The starting design was a nanobody docked on a ribosomal protein eL8/eL30/eS12/Gadd45 domain-containing protein. All structures and binding outcomes described here were computed predictions, not measurements.

Target sequence: MNLLGLATRARKTVSGTELVIGEIKKGKLKCIIIASDLAENSHKEVLAALNDRPIPVVDAFSADEISQAVGKRRKVLALTDQGFAKALLAKIKEGV

Starting nanobody: EVQLLESGGGEVQPGGSLRLSCAASGSTLSRYYTSWYRQAPGKQREWVSTINRGGTTVWAESVKGRFTISRDNAKNTLYLQMSSLRAEDTAVYYCARADPRGVIIIGGPHYWGQGTLVTVKP

Predicted starting complex, target first:
Amino acid sequence: MNLLGLATRARKTVSGTELVIGEIKKGKLKCIIIASDLAENSHKEVLAALNDRPIPVVDAFSADEISQAVGKRRKVLALTDQGFAKALLAKIKEGV
Amino acid sequence: EVQLLESGGGEVQPGGSLRLSCAASGSTLSRYYTSWYRQAPGKQREWVSTINRGGTTVWAESVKGRFTISRDNAKNTLYLQMSSLRAEDTAVYYCARADPRGVIIIGGPHYWGQGTLVTVKP
Repeated sequence: MNLLGLATRARKTVSGTELVIGEIKKGKLKCIIIASDLAENSHKEVLAALNDRPIPVVDAFSADEISQAVGKRRKVLALTDQGFAKALLAKIKEGV
Repeated sequence: EVQLLESGGGEVQPGGSLRLSCAASGSTLSRYYTSWYRQAPGKQREWVSTINRGGTTVWAESVKGRFTISRDNAKNTLYLQMSSLRAEDTAVYYCARADPRGVIIIGGPHYWGQGTLVTVKP
């Protein structure tokens, strides 16, 4: 099962760089996914917005993989559900 | 075993420059988020700057425009070029490597070096 697709269908995601950055301060984001092949500007914007917040940031997926999971072109995605976030992080640790 | 060894610290006048180095063994730094942190006496460790696997850099607002993180992959070494130093930059500077690869939590668990002291004299 594609965890990102499942989370999207469950309406537990925020997608798009601007929306994700805007939601950081609201405290609802449990994990942020940045495309591994993302242009430098978007990486800088997201990481700079996190300055003092301990939200995990993951770069294990390409823009194509993120886009396929959410059904439109996206290079930044965030999970709002702790269960999906924990499952994703565990899978990344195991996949190494 | 992962080992991180910082060097390049010392005393400097306000407005001066230093370059810190962090030589790594037991791990290829270019596969991870790597960072500099600092800790002034009596204060909590503070994030300074991070470089990701692809070379993208970010920095704390307090050092914007003054400090530049970089990495030499052939030497497996992380650098922090510091300029326009101020008294409040006085701290022990730590090199850090995030874990697992492809994940960073700013201020979270990292592998840490022993630190190098930077003193900016008034």

Residues are numbered sequentially along each chain, not by an antibody scheme. In the binder's CDR3, Gly102 and Ile104 made backbone-to-backbone hydrogen bonds with target Asp59 and Val57, while Pro100, Val103 and Ile105 packed nearby. Binder Tyr33 in CDR1 and Arg53 in CDR2 converged on the same aspartate. CDR2 also lay against the target helix bearing Glu40, His43, Lys44 and Leu47.

## Step 1: I104W

Binder Ile104 held target Val57 through its backbone alone. Owing to I104W, the modelled complex strengthened, and the variant became the template, the best design so far and the basis for further replacements. Trp104 kept the hydrogen bond and packed against target Leu47, Leu50 and Val57, probably covering a hydrophobic patch that isoleucine could not fill. Binder Trp47 and Ile106 also gained contact with target Asp52.

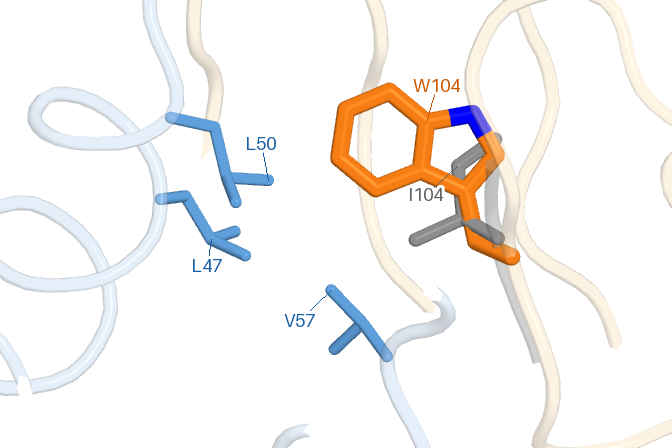
I104W, with the old side chain gray, the new one orange, and target Leu47, Leu50 and Val57 blue. Here and below, any dashes link polar atoms that lie close in one sampled model; a bond that most other predictions lack is treated as absent in the text.

## Step 2: V58I/W104I

Binder Val58 touched target Leu47, beside Trp104 on the hydrophobic patch. The predicted consequence of V58I/W104I for complex formation was a loss, and the template stayed. Ile58 still touched Leu47, but Ile104 reached only target Val57. Uncovering the leucines was the likely cost, consistent with step 1.

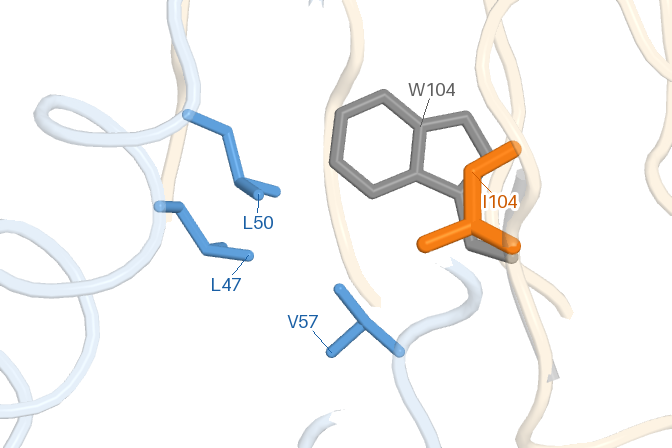
W104I beside target Leu47, Leu50 and Val57.

## Step 3: R31N/V103R

Binder Arg31 had no stable target contact, whereas Val103 rested on target Leu89 and Ile92. With R31N/V103R, predicted binding weakened sharply, and the pair was dropped. The variant could not be placed reliably on the target. Forcing a charge onto a nonpolar surface was a plausible cause, although neither replacement was tested alone.

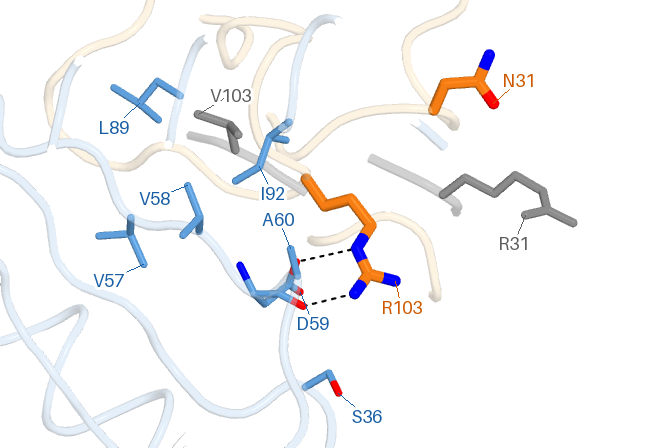
V103R and R31N, with target residues including Val58, Leu89 and Ile92.

## Step 4: T56V/P100T

Binder Thr56 lay against target Glu40, His43 and Lys44, and Pro100 grazed target Ile92 and Lys93. T56V/P100T was a stronger predicted binder and became the template. Val56 kept the same neighbours, and Thr100 settled against Lys93. Valine may have suited the nonpolar parts of the helix side chains, or removing proline may have let CDR3 adjust.

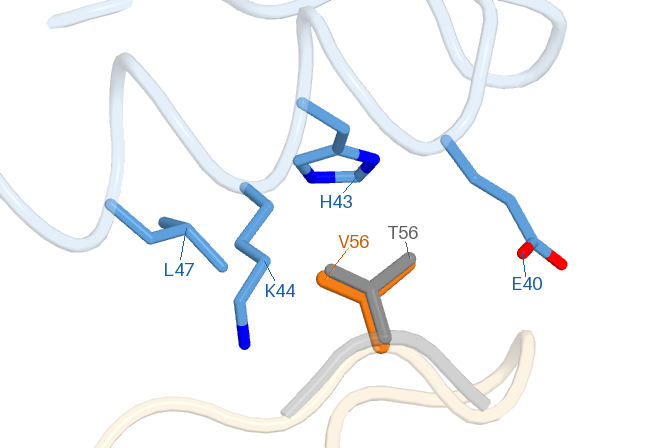
T56V among target Glu40, His43, Lys44 and Leu47.

## Step 5: Y33N/I105Y

Binder Tyr33 hydrogen-bonded to and leaned on target Asp59, while Ile105 sat on target Pro54 and Pro56. Y33N/I105Y gave a far worse predicted binder and was set aside. Asn33 scarcely reached the aspartate, Tyr105 shifted to target Ile55 and Pro56, and binder Thr57 and Trp59 lost their hold on target Lys44. Shortening one side chain, enlarging the other, or both may have unseated the loops.

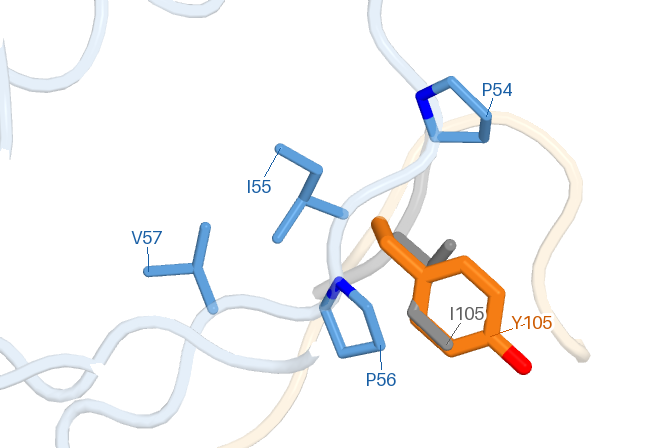
I105Y beside target Pro54, Ile55, Pro56 and Val57.

## Step 6: Y33R/V56D

Binder Tyr33 engaged target Asp59, and Val56 touched target Glu40, His43 and Lys44. The Y33R/V56D variant was predicted to bind far less strongly than the template, which was retained. No dependable binding position emerged. Asp56 may have been repelled by Glu40, and losing the tyrosine ring could also have mattered.

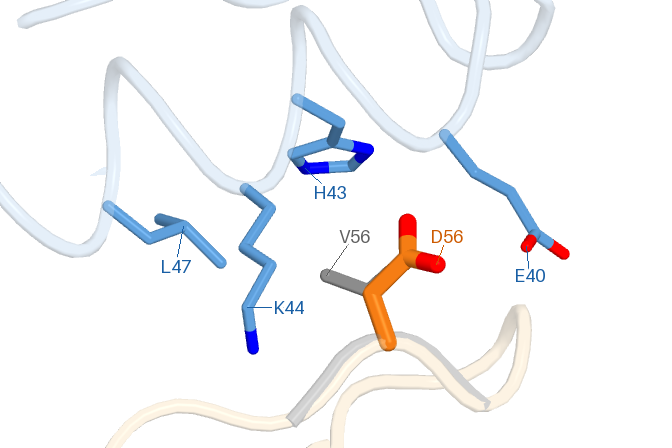
V56D laid onto the template's pose, near target Glu40, His43, Lys44 and Leu47.

## Step 7: Y33R/I105L

Binder Tyr33, on target Asp59, was now replaced together with Ile105, on target Pro54 and Pro56. Owing to Y33R/I105L, the modelled complex weakened greatly, and neither replacement was kept. Again the placement was uncertain. Every variant lacking Tyr33 had fared badly, suggesting that a complementary charge was no substitute for its ring and hydroxyl, though each carried a second replacement.

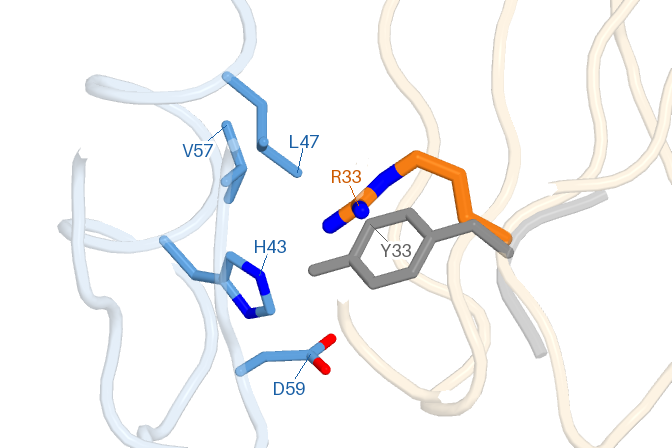
Y33R near target His43, Leu47, Val57 and Asp59.

## Step 8: I106L

Binder Ile106 rested against target Asp52. For complex formation, I106L meant a predicted loss, so isoleucine stayed. Leu106 still touched Asp52, but binder Thr57 lost its backbone hydrogen bond to target Lys44, and Trp104 its packing against target Val57. The different branching may have shifted how the binder sat.

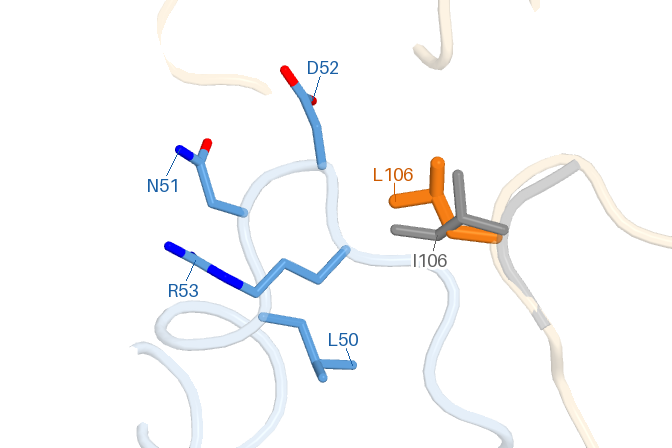
I106L beside target Leu50, Asn51, Asp52 and Arg53.

## Step 9: T57A/R101L/I106Y

The backbone of binder Thr57 bonded to target Lys44, Arg101 brushed target Ile92 and Val96, and Ile106 touched target Asp52. With T57A/R101L/I106Y, predicted binding weakened greatly, leaving the template unchanged. Ala57 and Leu101 made only glancing contacts, while Tyr106 stayed on Asp52. Binder Trp59 and Trp104 stopped packing against target Lys44 and Val57, respectively. The resemblance to step 8 suggested that position 106 contributed.

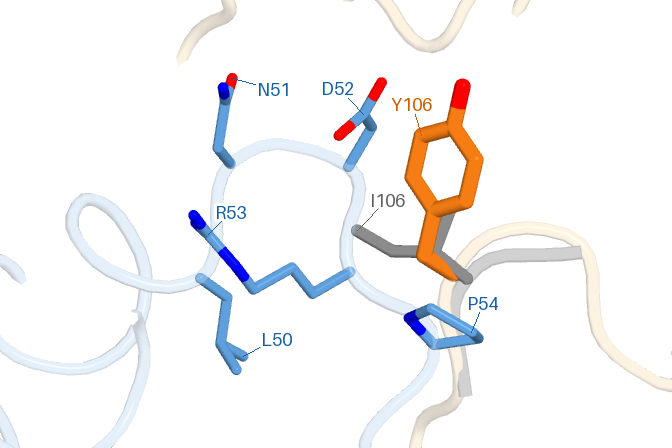
I106Y along the target stretch from Leu50 to Pro54.

## Step 10: R53Y/T57N/G102Y

Binder Arg53 formed a salt bridge and a hydrogen bond with target Asp59, Gly102 paired with that residue's backbone, and Thr57 bonded to target Lys44. R53Y/T57N/G102Y was a stronger predicted binder and became the template.

Tyr53 hydrogen-bonded to and packed against Asp59, while Tyr102 kept the backbone bond and covered target Asp59 and Ala60. Asn57 only skimmed Lys44, binder Asn52 lost a hydrogen bond to target His43, and Trp104 lost its packing with target Val57. The added aromatic contact probably outweighed these losses and that of the salt bridge, though the replacements were not separated.

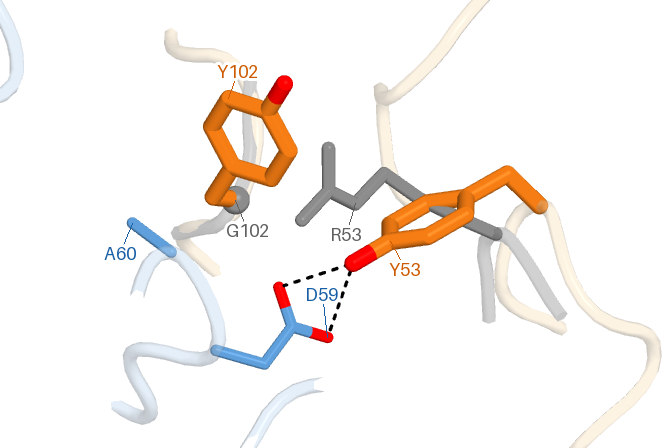
G102Y and R53Y around target Asp59 and Ala60.

## Step 11: W59Y

Binder Trp59 now only brushed target Lys44. W59Y brought essentially no change in predicted binding and was not carried forward. Tyr59 made no lasting target contact, suggesting that this position contributed little in this template.

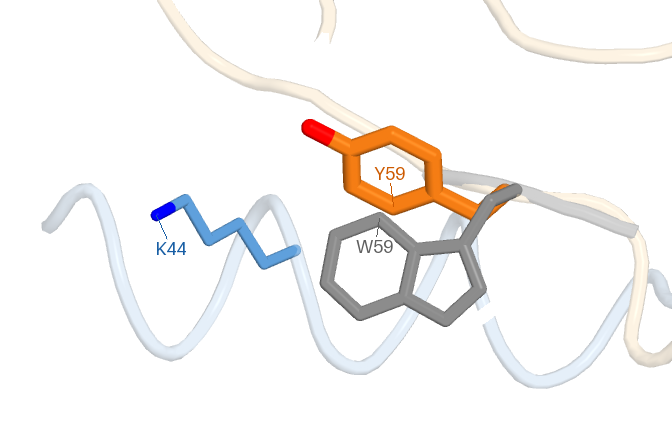
W59Y near target Lys44.

## Step 12: T100D

Binder Thr100 lay against target Ile92 and Lys93. The T100D variant was predicted to bind less strongly than the template and was discarded. Asp100 hardly met either residue. Binder Asn57 gained hydrogen bonds to target Lys44, but Tyr102 traded packing on target Asp59 for Ile92, and Trp104 left target Leu50. An acid may have had little to add, since binder Asp99 already paired with Lys93 in the template.

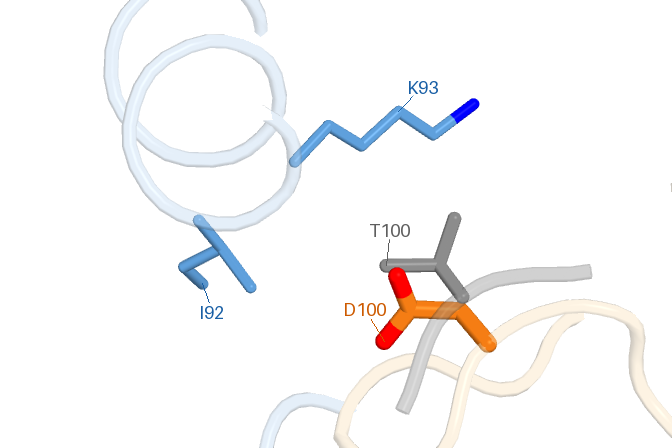
T100D beside target Ile92 and Lys93.

## Step 13: Y53L/V58W

Binder Tyr53 held target Asp59, and Val58 fitted against target Leu47 and Ala48. Owing to Y53L/V58W, the modelled complex weakened severely, and the template stood. Leu53, lacking a hydroxyl, scarcely reached Asp59. Trp58 lay on target Leu47 and Asn51, and although contacts formed elsewhere, Trp104 lost both target leucines. The new tryptophan may have crowded out the existing one, compounding the lost hydrogen bond.

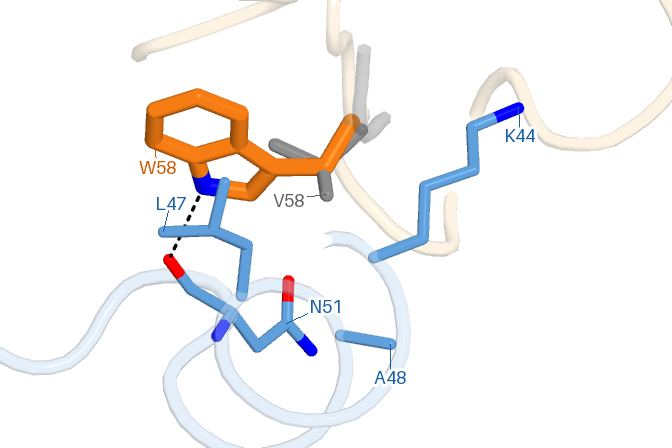
V58W among target Lys44, Leu47, Ala48 and Asn51.

## Step 14: G55A

Binder Gly55 lay just within reach of target Glu40. With G55A, predicted binding held about steady, and glycine was retained. Ala55 was equally peripheral, although binder Asn57 gained a hydrogen bond to target Lys44. There seemed to be room for a methyl group but little for it to cover.

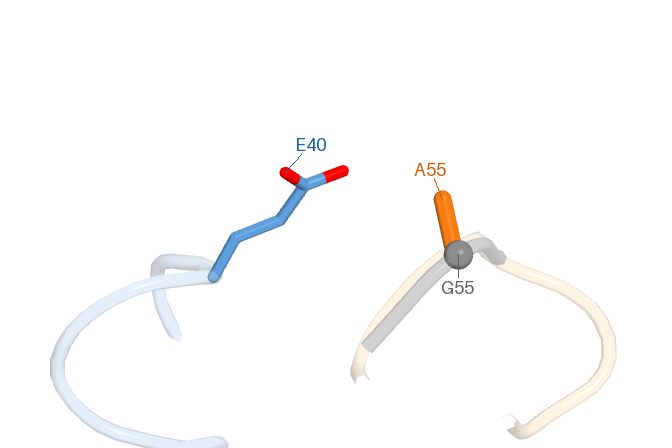
G55A near target Glu40.

## Step 15: I106D

Binder Ile106 still packed against target Asp52. The computed consequence of I106D was a large loss in binding, and it was not kept. Asp106 only grazed target Asn51, Asp52 and Arg53. Binder Val58 gained contact with target Lys44, but Tyr102 lost its packing against target Asp59. Repulsion from Asp52 probably added to the cost of losing isoleucine's shape.

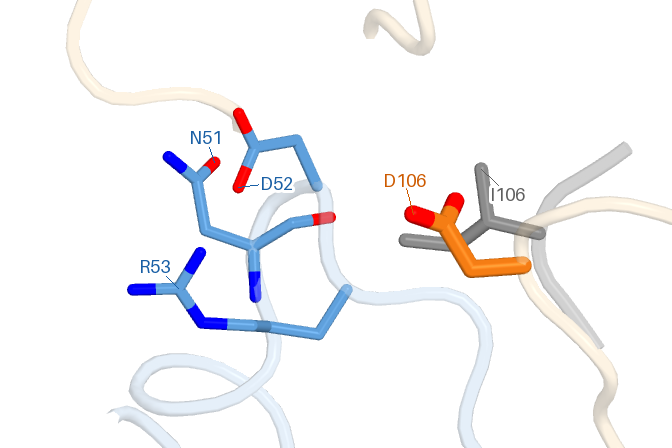
I106D beside target Asn51, Asp52 and Arg53.

## Step 16: N57T/W59Y/Y102G

Binder Asn57 and Trp59 lightly touched target Lys44, while Tyr102 covered target Asp59 and Ala60. N57T/W59Y/Y102G gave a far worse predicted binder and was dropped. Thr57 and Tyr59 made little or no contact. Gly102 kept only the backbone bond, although Trp104 regained packing with target Val57. Since W59Y alone had been neutral, the missing Tyr102 ring was the likeliest cause, though N57T could not be excluded.

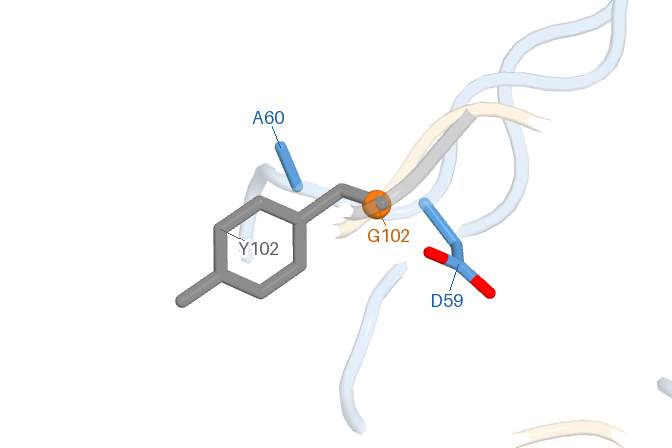
Y102G beside target Asp59 and Ala60.

## Step 17: R101Y

Binder Arg101 skimmed target Ile92, Gly95 and Val96. The R101Y variant was predicted to bind less strongly than the template, so arginine stayed. Tyr101 retained only a faint contact with Ile92. Such marginal contacts did not explain the loss.

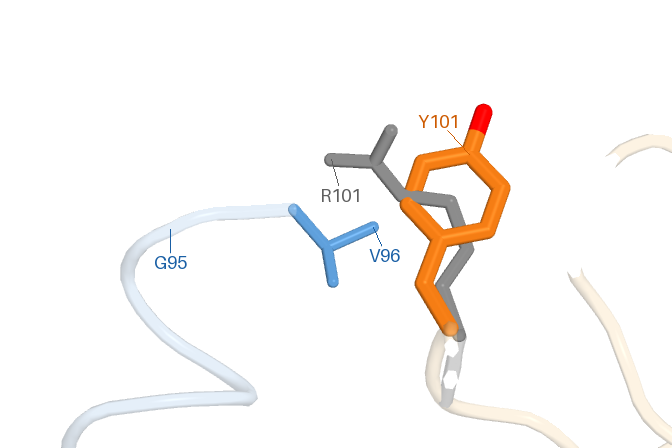
R101Y near target Gly95 and Val96.

## The best design and what the target favored

The step 10 template ranked highest, far above the start in predicted binding and with a confidently modelled interface. It carried R53Y/T56V/T57N/P100T/G102Y/I104W.

Final nanobody: EVQLLESGGGEVQPGGSLRLSCAASGSTLSRYYTSWYRQAPGKQREWVSTINYGGVNVWAESVKGRFTISRDNAKNTLYLQMSSLRAEDTAVYYCARADTRYVWIIGGPHYWGQGTLVTVKP

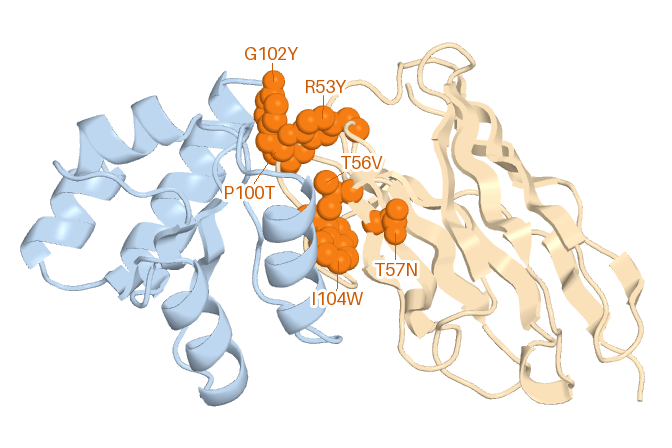
The final complex, with the target pale blue, the binder pale orange, and side chains that differ from the start as orange spheres.

The predictions favored a CDR3 whose backbone paired with target Val57 and Asp59 while its side chains covered the surrounding surface. The clearest preference was for a large aromatic, binder Trp104, over target Leu47 and Leu50. Around target Asp59, the best design combined packing and hydrogen bonds from binder Tyr33, Tyr53 and Tyr102, although the evidence for each came from combined replacements.

Elsewhere, the predictions favored compact, beta-branched binder residues: Val56 and Val58 along the target helix from Glu40 to Ala48, Thr100 and Val103 on the helix from Leu89 to Lys93, Ile105 on target Pro54 and Pro56, and Ile106 on target Asp52, where even leucine fell short. Binder Asp99 supplied a salt bridge to target Lys93, arginine was preferred to tyrosine at binder position 101, and positions 55 and 59 tolerated conservative changes.

The predictions argued against aspartate at binder positions 100 and 106. Less directly, they also disfavored aspartate at 56, arginine at 103, bulky rings at 58, 105 or 106, and removal of any of the three tyrosines surrounding target Asp59.